User: A lysine set between two isoleucines stands out on a glutamate-rich helix of this PH domain-containing protein. I want to follow an antibody Fv against it.

The target is: MERSTSAMKQEEWIKNLKLAIIKEDIESIASLIKTLDPHQGKLEEIRALLQEAIKIVSSKKESIAQDIKKLQRASKYIK

The starting Fv is: VH: QVQLVESGAEVKKPGSSVKVSCKASGGSLSNYSISWVRQAPGRGLEWMGRFSFLLDYLNYAQNFPGRVTITADKSTSTVYMELRSLTSDDTAVYYCARDKNGSGLDVWGQGTMVTVSS VL: AIRMTQSPSTLSASVGDRVTITCRASQTVYKSLAWYQQKPGKAPKLLIYDASKLQSGVPSRFSGSGSGTEFTLTISSLQPDDFATYYCQQNRISYPWTFGQGTRLEIK

Backbone model:
């Protein structure tokens, strides 16, 4: 019963992570990673998904940093 | 050692369609993606679309509106690209190529020459 | 779509030369940039991925650098096997992916 419930939870977790990756949803990715359970199997698939997730987070973080730099430059001319 | 083997050369008439296959041998595509890339004679490379086996998700280039369909058969590690409403501008070599996590197209098929002649 | 522009379009060089090919993107692609080598009648071959990472089996005389909108491929000492056409490609997660128009490297 508990192992069966855990397997369904893992399968649902994988589906949610795939959706978050497709949607480029950084907050959902971050939340899902906090609940990763490496002992429930499918480790090779999960590793591949995490590599995809890392690329999305790295790309979006750099985009956010560039937007902040633009705002910083613009703020110099408000006075 | 994964190899991508494409179907043979085709000669087509304008207005028809072509379906090119790409089969993986020597390994699985389950954690990879397949892109289709074409090259007209003497011209550069043009990305057409990508199917991710890992995500079960498709992406298409915008410059083939409604003309390209990419499908996959996971049980045979085979991907197909169908291009409809052919014109002479579609004469090209069509490549399939593999990537992992969008890090680069590291394995390429041998290319399929498609000639569209009126 | 993100336009990728290579320069020069054609480059003449001699064996032993250091050559540099430039690739510019119309908007940032971060480090999502690959370089390919292609010889006539053959499929392209991956040289560099993620802007600067050398693909397995590629000679160390090839190197890549850059981020954002400007990237370079460098061959430190040109060998006879290096005369080919080179393409850059952005593979940023926001599709579509696009290639540069190519740089043909010729023997002088």
């Amino acid at each position: 019963m508990e192992r069966s419930t855990s397997a369904m939870k893992q399968e649902e977790w994988i589906k949610n992570l795939k959706l978050a990756i497709i949607k480029e949803d950084i907050e959902s990715i971050a939340s899902l990673i906090k609940t990763l359970d490496p002992h429930q199997g499918k480790l090779e698939e999960i590793r591949a998904l995490l590599q995809e997730a890392i690329k999305i987070v790295s790309s979006k973080k750099e985009s956010i940093a560039q937007d902040i730099k633009k705002l910083q430059r613009a703020s110099k001319y408000i006075k | 050692q994964v190899q991508l083997v494409e179907s043979g050369a085709e000669v087509k008439k304008p207005g028809s369609s072509v379906k090119v296959s790409c089969k993986a041998s020597g390994g699985s595509l389950s954690n990879y993606s397949i892109s289709w890339v074409r090259q007209a004679p003497g011209r550069g490379l043009e990305w057409m679309g990508r199917f991710s086996f890992l995500l079960d998700y498709l992406n298409y280039a915008q410059n083939f509106p409604g003309r390209v369909t990419i499908t996959a058969d996971k049980s045979t590690s085979t991907v197909y690209m169908e291009l409809r409403s052919l014109t002479s501008d579609d004469t090209a070599v069509y490549y399939c190529a593999r990537d992992k996590n969008g890090s680069g197209l590291d394995v390429w098929g041998q290319g399929t020459m498609v000639t569209v002649s009126s | 779509a993100i336009r990728m522009t290579q320069s020069p379009s054609t480059l003449s060089a001699s064996v032993g030369d250091r050559v540099t090919i430039t690739c510019r993107a119309s908007q940032t692609v971060y480090k999502s940039l690959a370089w390919y080598q292609q010889k006539p009648g053959k499929a392209p071959k991956l040289l560099i991925y993620d802007a600067s990472k050398l693909q397995s089996g590629v000679p160390s005389r090839f190197s890549g650098s850059g981020s954002g909108t400007e990237f370079t491929l460098t061959i430190s000492s040109l060998q006879p096997d290096d005369f080919a056409t080179y393409y850059c490609q952005q593979n940023r997660i926001s599709y579509p992916w696009t290639f540069g128009q190519g740089t043909r490297l010729e023997i002088k």

Expert: Every structure and change in binding here is computed, and none is measured. HC and LC mark the binder's heavy and light chains, each numbered sequentially; residues without a chain label are the target's. The reference is the best design so far, initially the starting Fv, whose placement is too uncertain to assign contacts.

User: Take HC L54W and Y57W in CDR-H2, with HC N101W in CDR-H3. Is binding stronger or weaker?

Expert: Weaker, by prediction. The large tryptophans yield no reliable pose, so contacts cannot explain why.

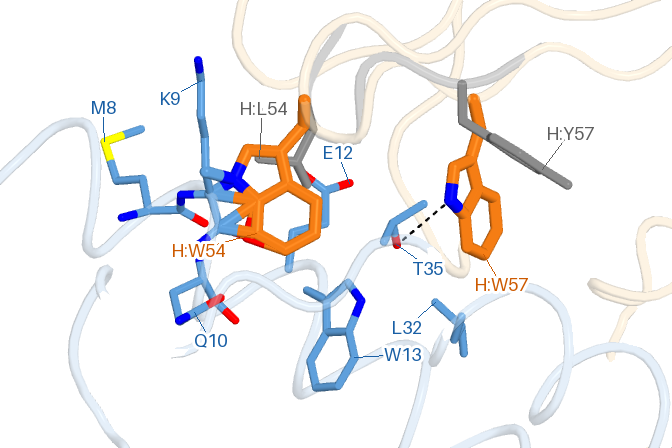
HC L54W and Y57W near M8, W13 and L32, with the old binder laid onto the new pose (old side chains gray, new ones orange, target residues blue). Only one of the repeated predictions is pictured each time, with dashes for its possible hydrogen bonds; the discussion ignores those that don't recur across predictions.

User: Would HC L54F, Y57T and N101H hurt binding?

Expert: Yes, they are predicted to hurt. This different mix at the same positions also leaves the placement unresolved.

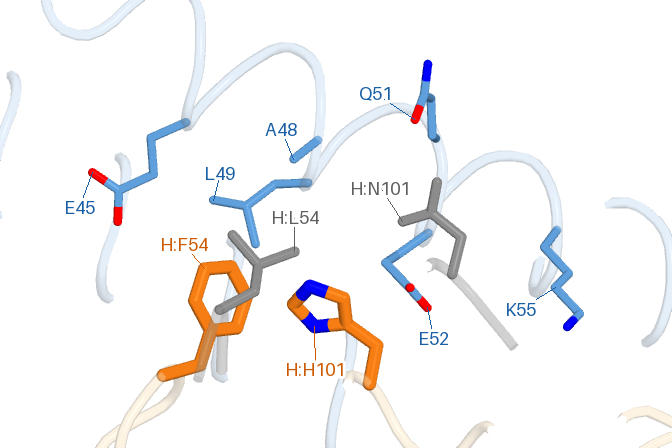
HC L54F and N101H near A48, Q51, E52 and K55.

User: Should I expect a boost from HC L54F with L55I?

Expert: No, expect a decline. Both positions stay hydrophobic while changing shape, and the pose remains uncertain.

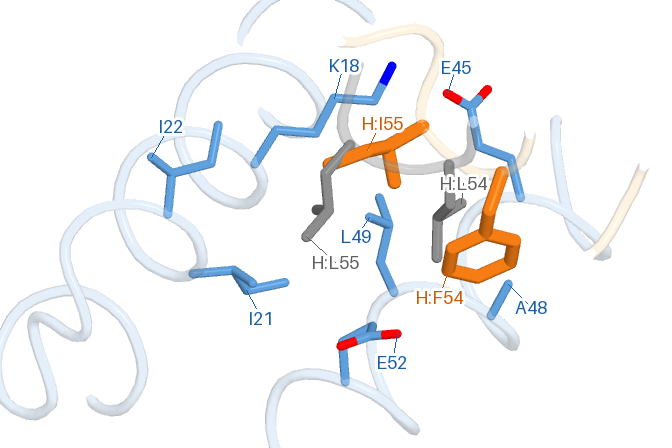
HC L54F and L55I near K18, I21, I22 and L49.

User: Would HC N31G in CDR-H1 with HC S103R in CDR-H3 be preferred over the reference?

Expert: No, the reference is predicted to bind better. The variant adds flexibility and positive charge, but has no dependable interface to interpret.

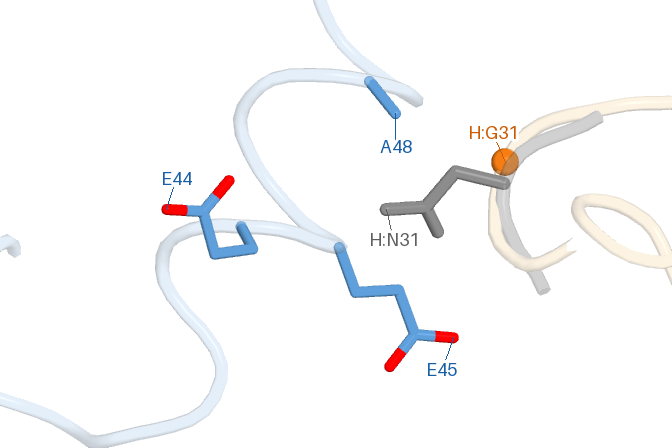
HC N31G near E44, E45 and A48.

User: What about LC Y30R in CDR-L1 and LC I93P in CDR-L3: stronger or weaker?

Expert: Stronger in the prediction, and a credible pose appears. LC R30 rests against S58 and E62, and LC P93 against K55, I56 and S59. Arginine may suit the acidic neighborhood, and proline may stiffen its loop, though their effects cannot be separated. This becomes the reference.

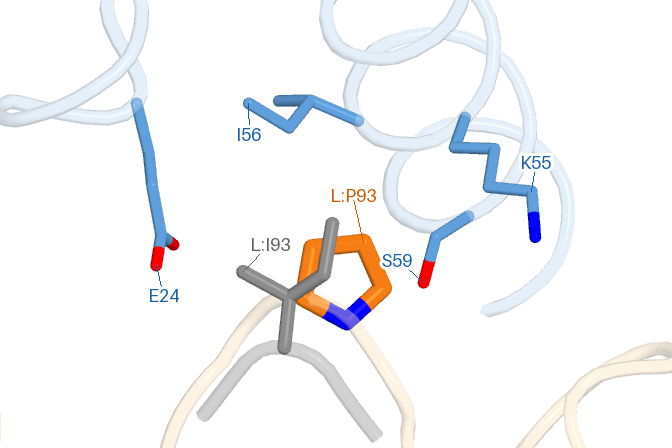
LC I93P near E24, K55, I56 and S59.

User: There, HC L55 packs against K18 and I21, HC S103 hydrogen-bonds to K55, and LC S94 grazes E24. Would HC L55M, HC S103K and LC S94A hurt?

Expert: Yes, they are predicted to hurt badly, and the pose becomes unreliable. A lysine facing K55 could be repelled, and methionine may fit less snugly than leucine, but neither is tested alone.

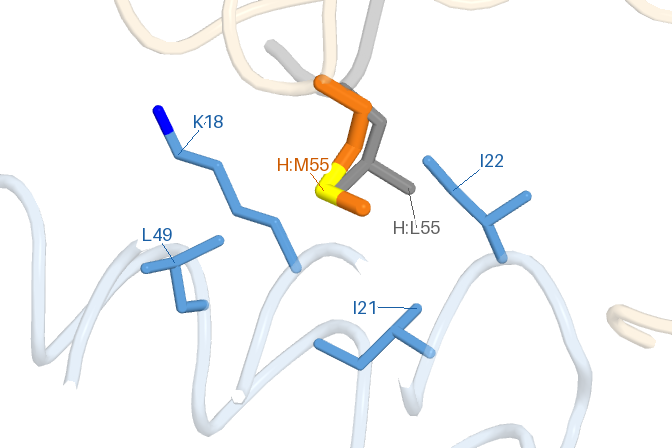
HC L55M near K18, I21, I22 and L49.

User: HC L54 touches A48 and L49, with a backbone hydrogen bond to K18. Should I expect a boost from HC L54V and LC S94G, plus LC R30Y at the S58 and E62 contact?

Expert: No, expect a decline. HC V54 keeps A48 and L49 but loses the K18 bond, LC Y30 meets S59 and K60, and LC G94 only brushes I22 and E24. LC P93 leaves K55 and S59, while LC R92 approaches the like-charged K60. These changes probably outweigh a new backbone hydrogen bond between HC N101 and E52.

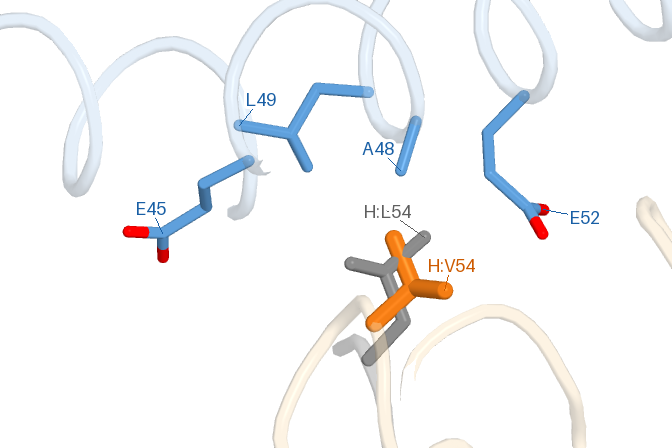
HC L54V near A48, L49 and E52.

User: LC D50, in CDR-L2, forms a salt bridge with K55. Would LC D50F, with HC L55M at the K18 and I21 contact, be preferred?

Expert: No, the reference is predicted to bind far better, and the variant has no trustworthy pose. Phenylalanine cannot balance the charge of K55, though the methionine may also contribute.

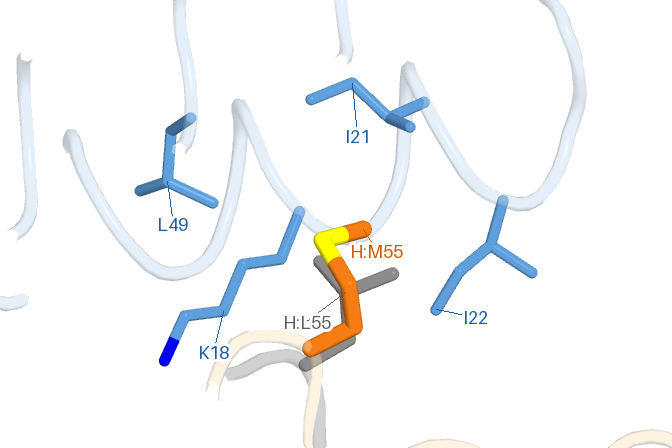
HC L55M beside K18, I21, I22 and L49.

User: Take LC D50G at that salt bridge, and LC S94R beside E24. Stronger or weaker?

Expert: Weaker, as modelled. LC G50 makes no lasting contact, and the pose shifts. LC R94 lies against E24, which forms salt bridges with LC R30 and R92. Meanwhile LC R30 leaves S58, and LC P93 leaves K55 and I56. Pairing with E24 apparently does not make up for the lost hold around K55.

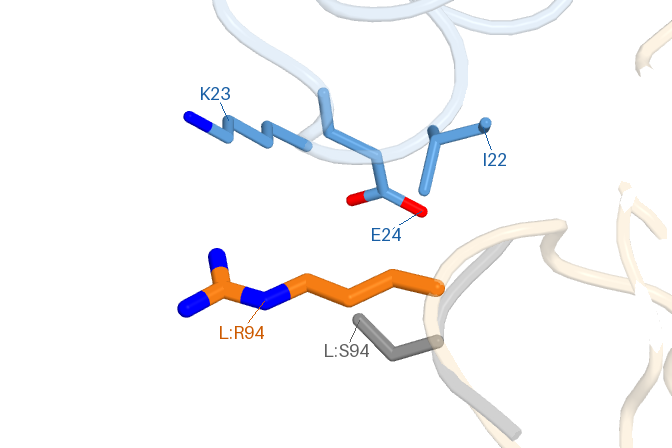
LC S94R near I22, K23 and E24, with the old binder laid onto the new pose.

User: HC G102 hydrogen-bonds to K55 through its backbone, and HC S103 bonds to it too. Would HC G102Q and S103D hurt?

Expert: No, they should actually help. HC Q102 keeps the backbone bond while packing against E52 and hydrogen-bonding to it. HC D103 forms a salt bridge with K55. Better filling and charge pairing are both plausible reasons, and both replacements enter the reference.

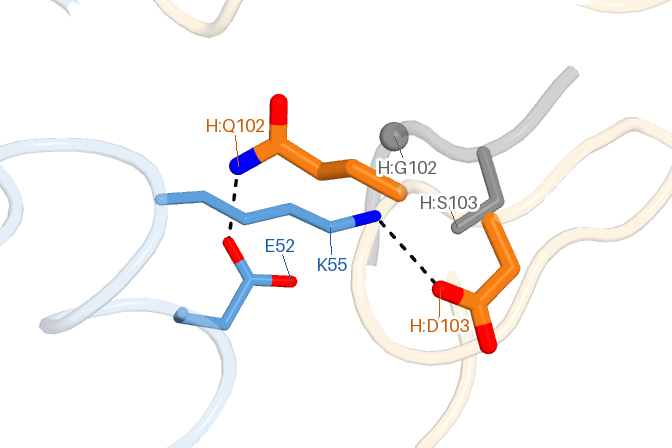
HC G102Q and S103D near E52 and K55.

User: HC N101 touches A48 and hydrogen-bonds to Q51, and its backbone bonds to K55. Should I expect a boost from HC N101A with Q102L at the E52 contact?

Expert: Yes, a boost is likely. The hydrogen bonds to Q51 and E52 go, as does that A48 contact, but both backbone bonds to K55 remain. HC A101 touches Q51, and HC L102 packs against E52 and K55. Leucine probably suits the carbon-rich stems of these charged side chains. This is the new reference.

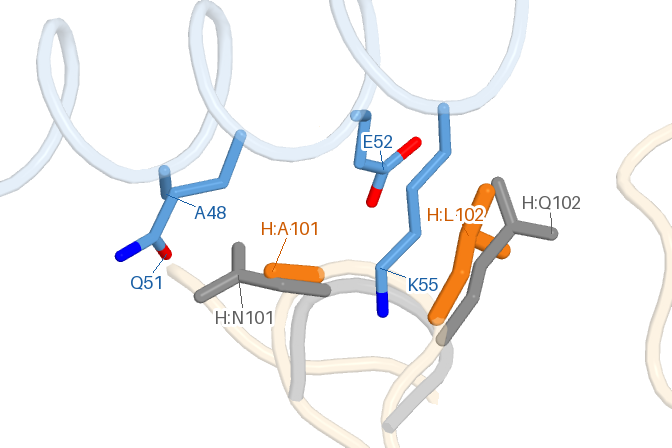
HC N101A and Q102L near A48, Q51, E52 and K55.

User: Now HC L55 contacts K18, I21 and I22, and LC S94 hydrogen-bonds to E24. Would HC L55Y with LC S94D be preferred?

Expert: No, the reference is predicted to bind much better, and the variant's placement is uncertain. Tyrosine may crowd the isoleucine patch, and aspartate may repel E24; either could be responsible.

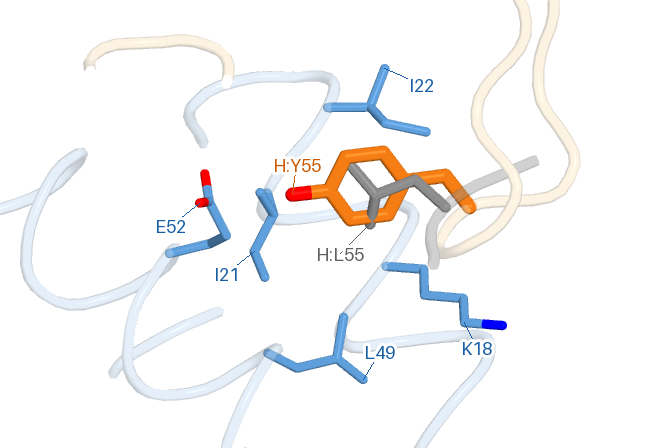
HC L55Y near K18, I21, I22 and L49.

User: HC L54 still meets K18, A48 and L49, and LC P93 touches K55 and I56. With HC L54V and LC P93V, is binding stronger or weaker?

Expert: Much weaker, by prediction. Both valines keep those contacts, and only the hydrogen bond from LC S94 to E24 is lost, which hardly explains so large a drop. Proline's rigidity or leucine's reach may matter.

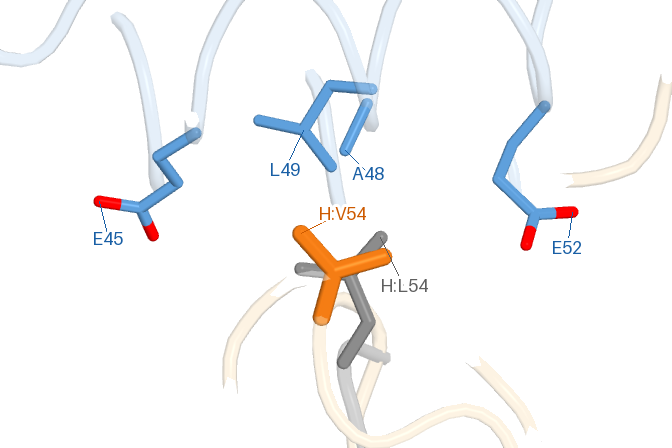
HC L54V beside E45, A48, L49 and E52.

User: LC T28, in CDR-L1, just skims E62. Would LC T28L hurt, together with HC L54E at the A48 and L49 contact?

Expert: Yes, a large loss is predicted, with no convincing pose. Glutamate would put a charge on a hydrophobic patch between E45 and E52. That makes it the likelier cause, though it is not isolated.

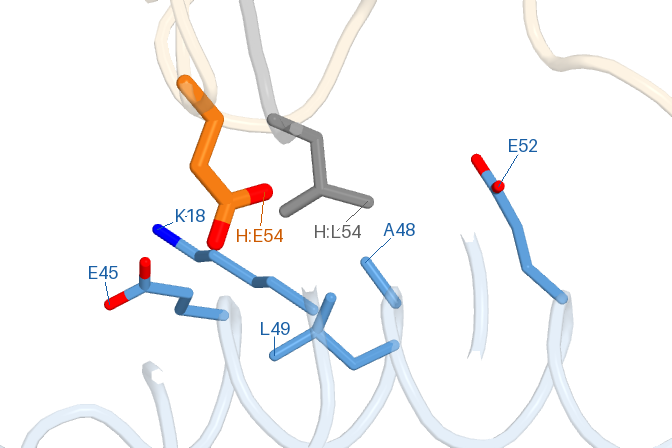
HC L54E near E45, A48, L49 and E52, with the variant laid onto the earlier design's pose.

User: HC N31 touches E45, while HC L58 and LC Y95 have no consistent target contact. Should I expect a boost from HC N31V, HC L58I and LC Y95F?

Expert: Yes, a boost is likely. HC V31 packs against E44 and A48, and HC L54 gains contact with E52. HC I58 and LC F95 still make no steady contact. Valine may fit the small, nonpolar A48 well, but the other replacements could help indirectly. All three are kept.

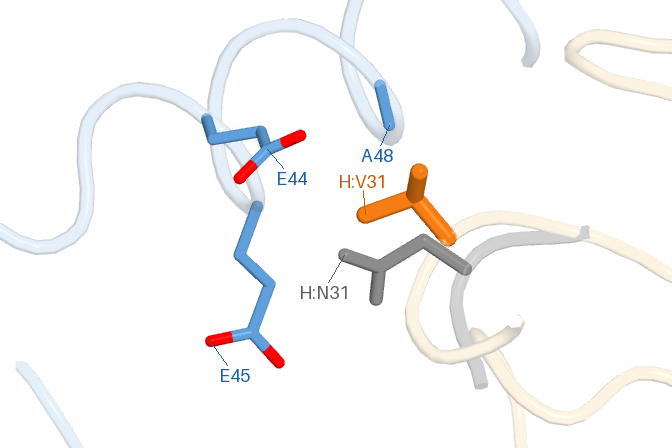
HC N31V near E44, E45 and A48.

User: Which design is best overall?

Expert: That last variant, predicted to bind far better than the start and with a confident interface. It carries HC N31V, L58I, N101A, G102L and S103D, and LC Y30R, I93P and Y95F.

Its sequence is: VH: QVQLVESGAEVKKPGSSVKVSCKASGGSLSVYSISWVRQAPGRGLEWMGRFSFLLDYINYAQNFPGRVTITADKSTSTVYMELRSLTSDDTAVYYCARDKALDGLDVWGQGTMVTVSS VL: AIRMTQSPSTLSASVGDRVTITCRASQTVRKSLAWYQQKPGKAPKLLIYDASKLQSGVPSRFSGSGSGTEFTLTISSLQPDDFATYYCQQNRPSFPWTFGQGTRLEIK

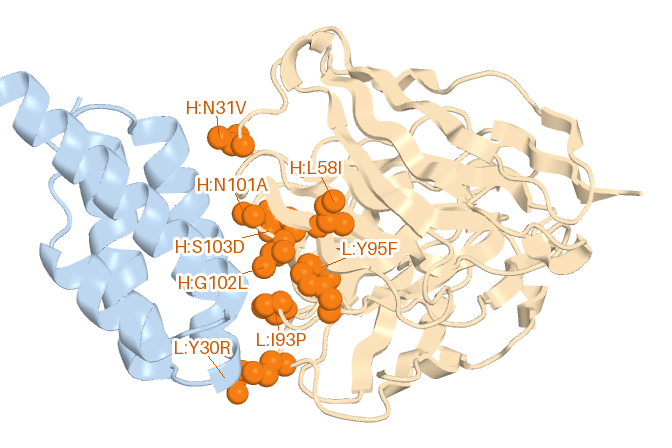
The whole final complex, with the target pale blue, the binder pale orange and side chains that differ from the start as orange spheres.

User: So what does this target want from a binder?

Expert: The predictions favor surrounding K55 with acidic side chains at HC 103 and LC 50, backbone hydrogen bonds from HC A101 and L102, and packing from HC L102 and LC P93.

They also favor moderately sized hydrophobic side chains along the helices: HC L54 on A48 and L49, HC L55 on K18, I21 and I22, and HC V31 on E44 and A48. HC Y57 adds cover over I22. Among polar contacts, HC R50 pairs with E52, LC R30 bonds to the backbone of S58, and the small LC S94 bonds to E24.

They disfavor variants that remove LC D50, put positive charge at HC 103, replace either CDR-H2 leucine at 54 or 55, or exchange LC P93 or S94. Since replacements always come in groups, each of these single-position preferences is an inference.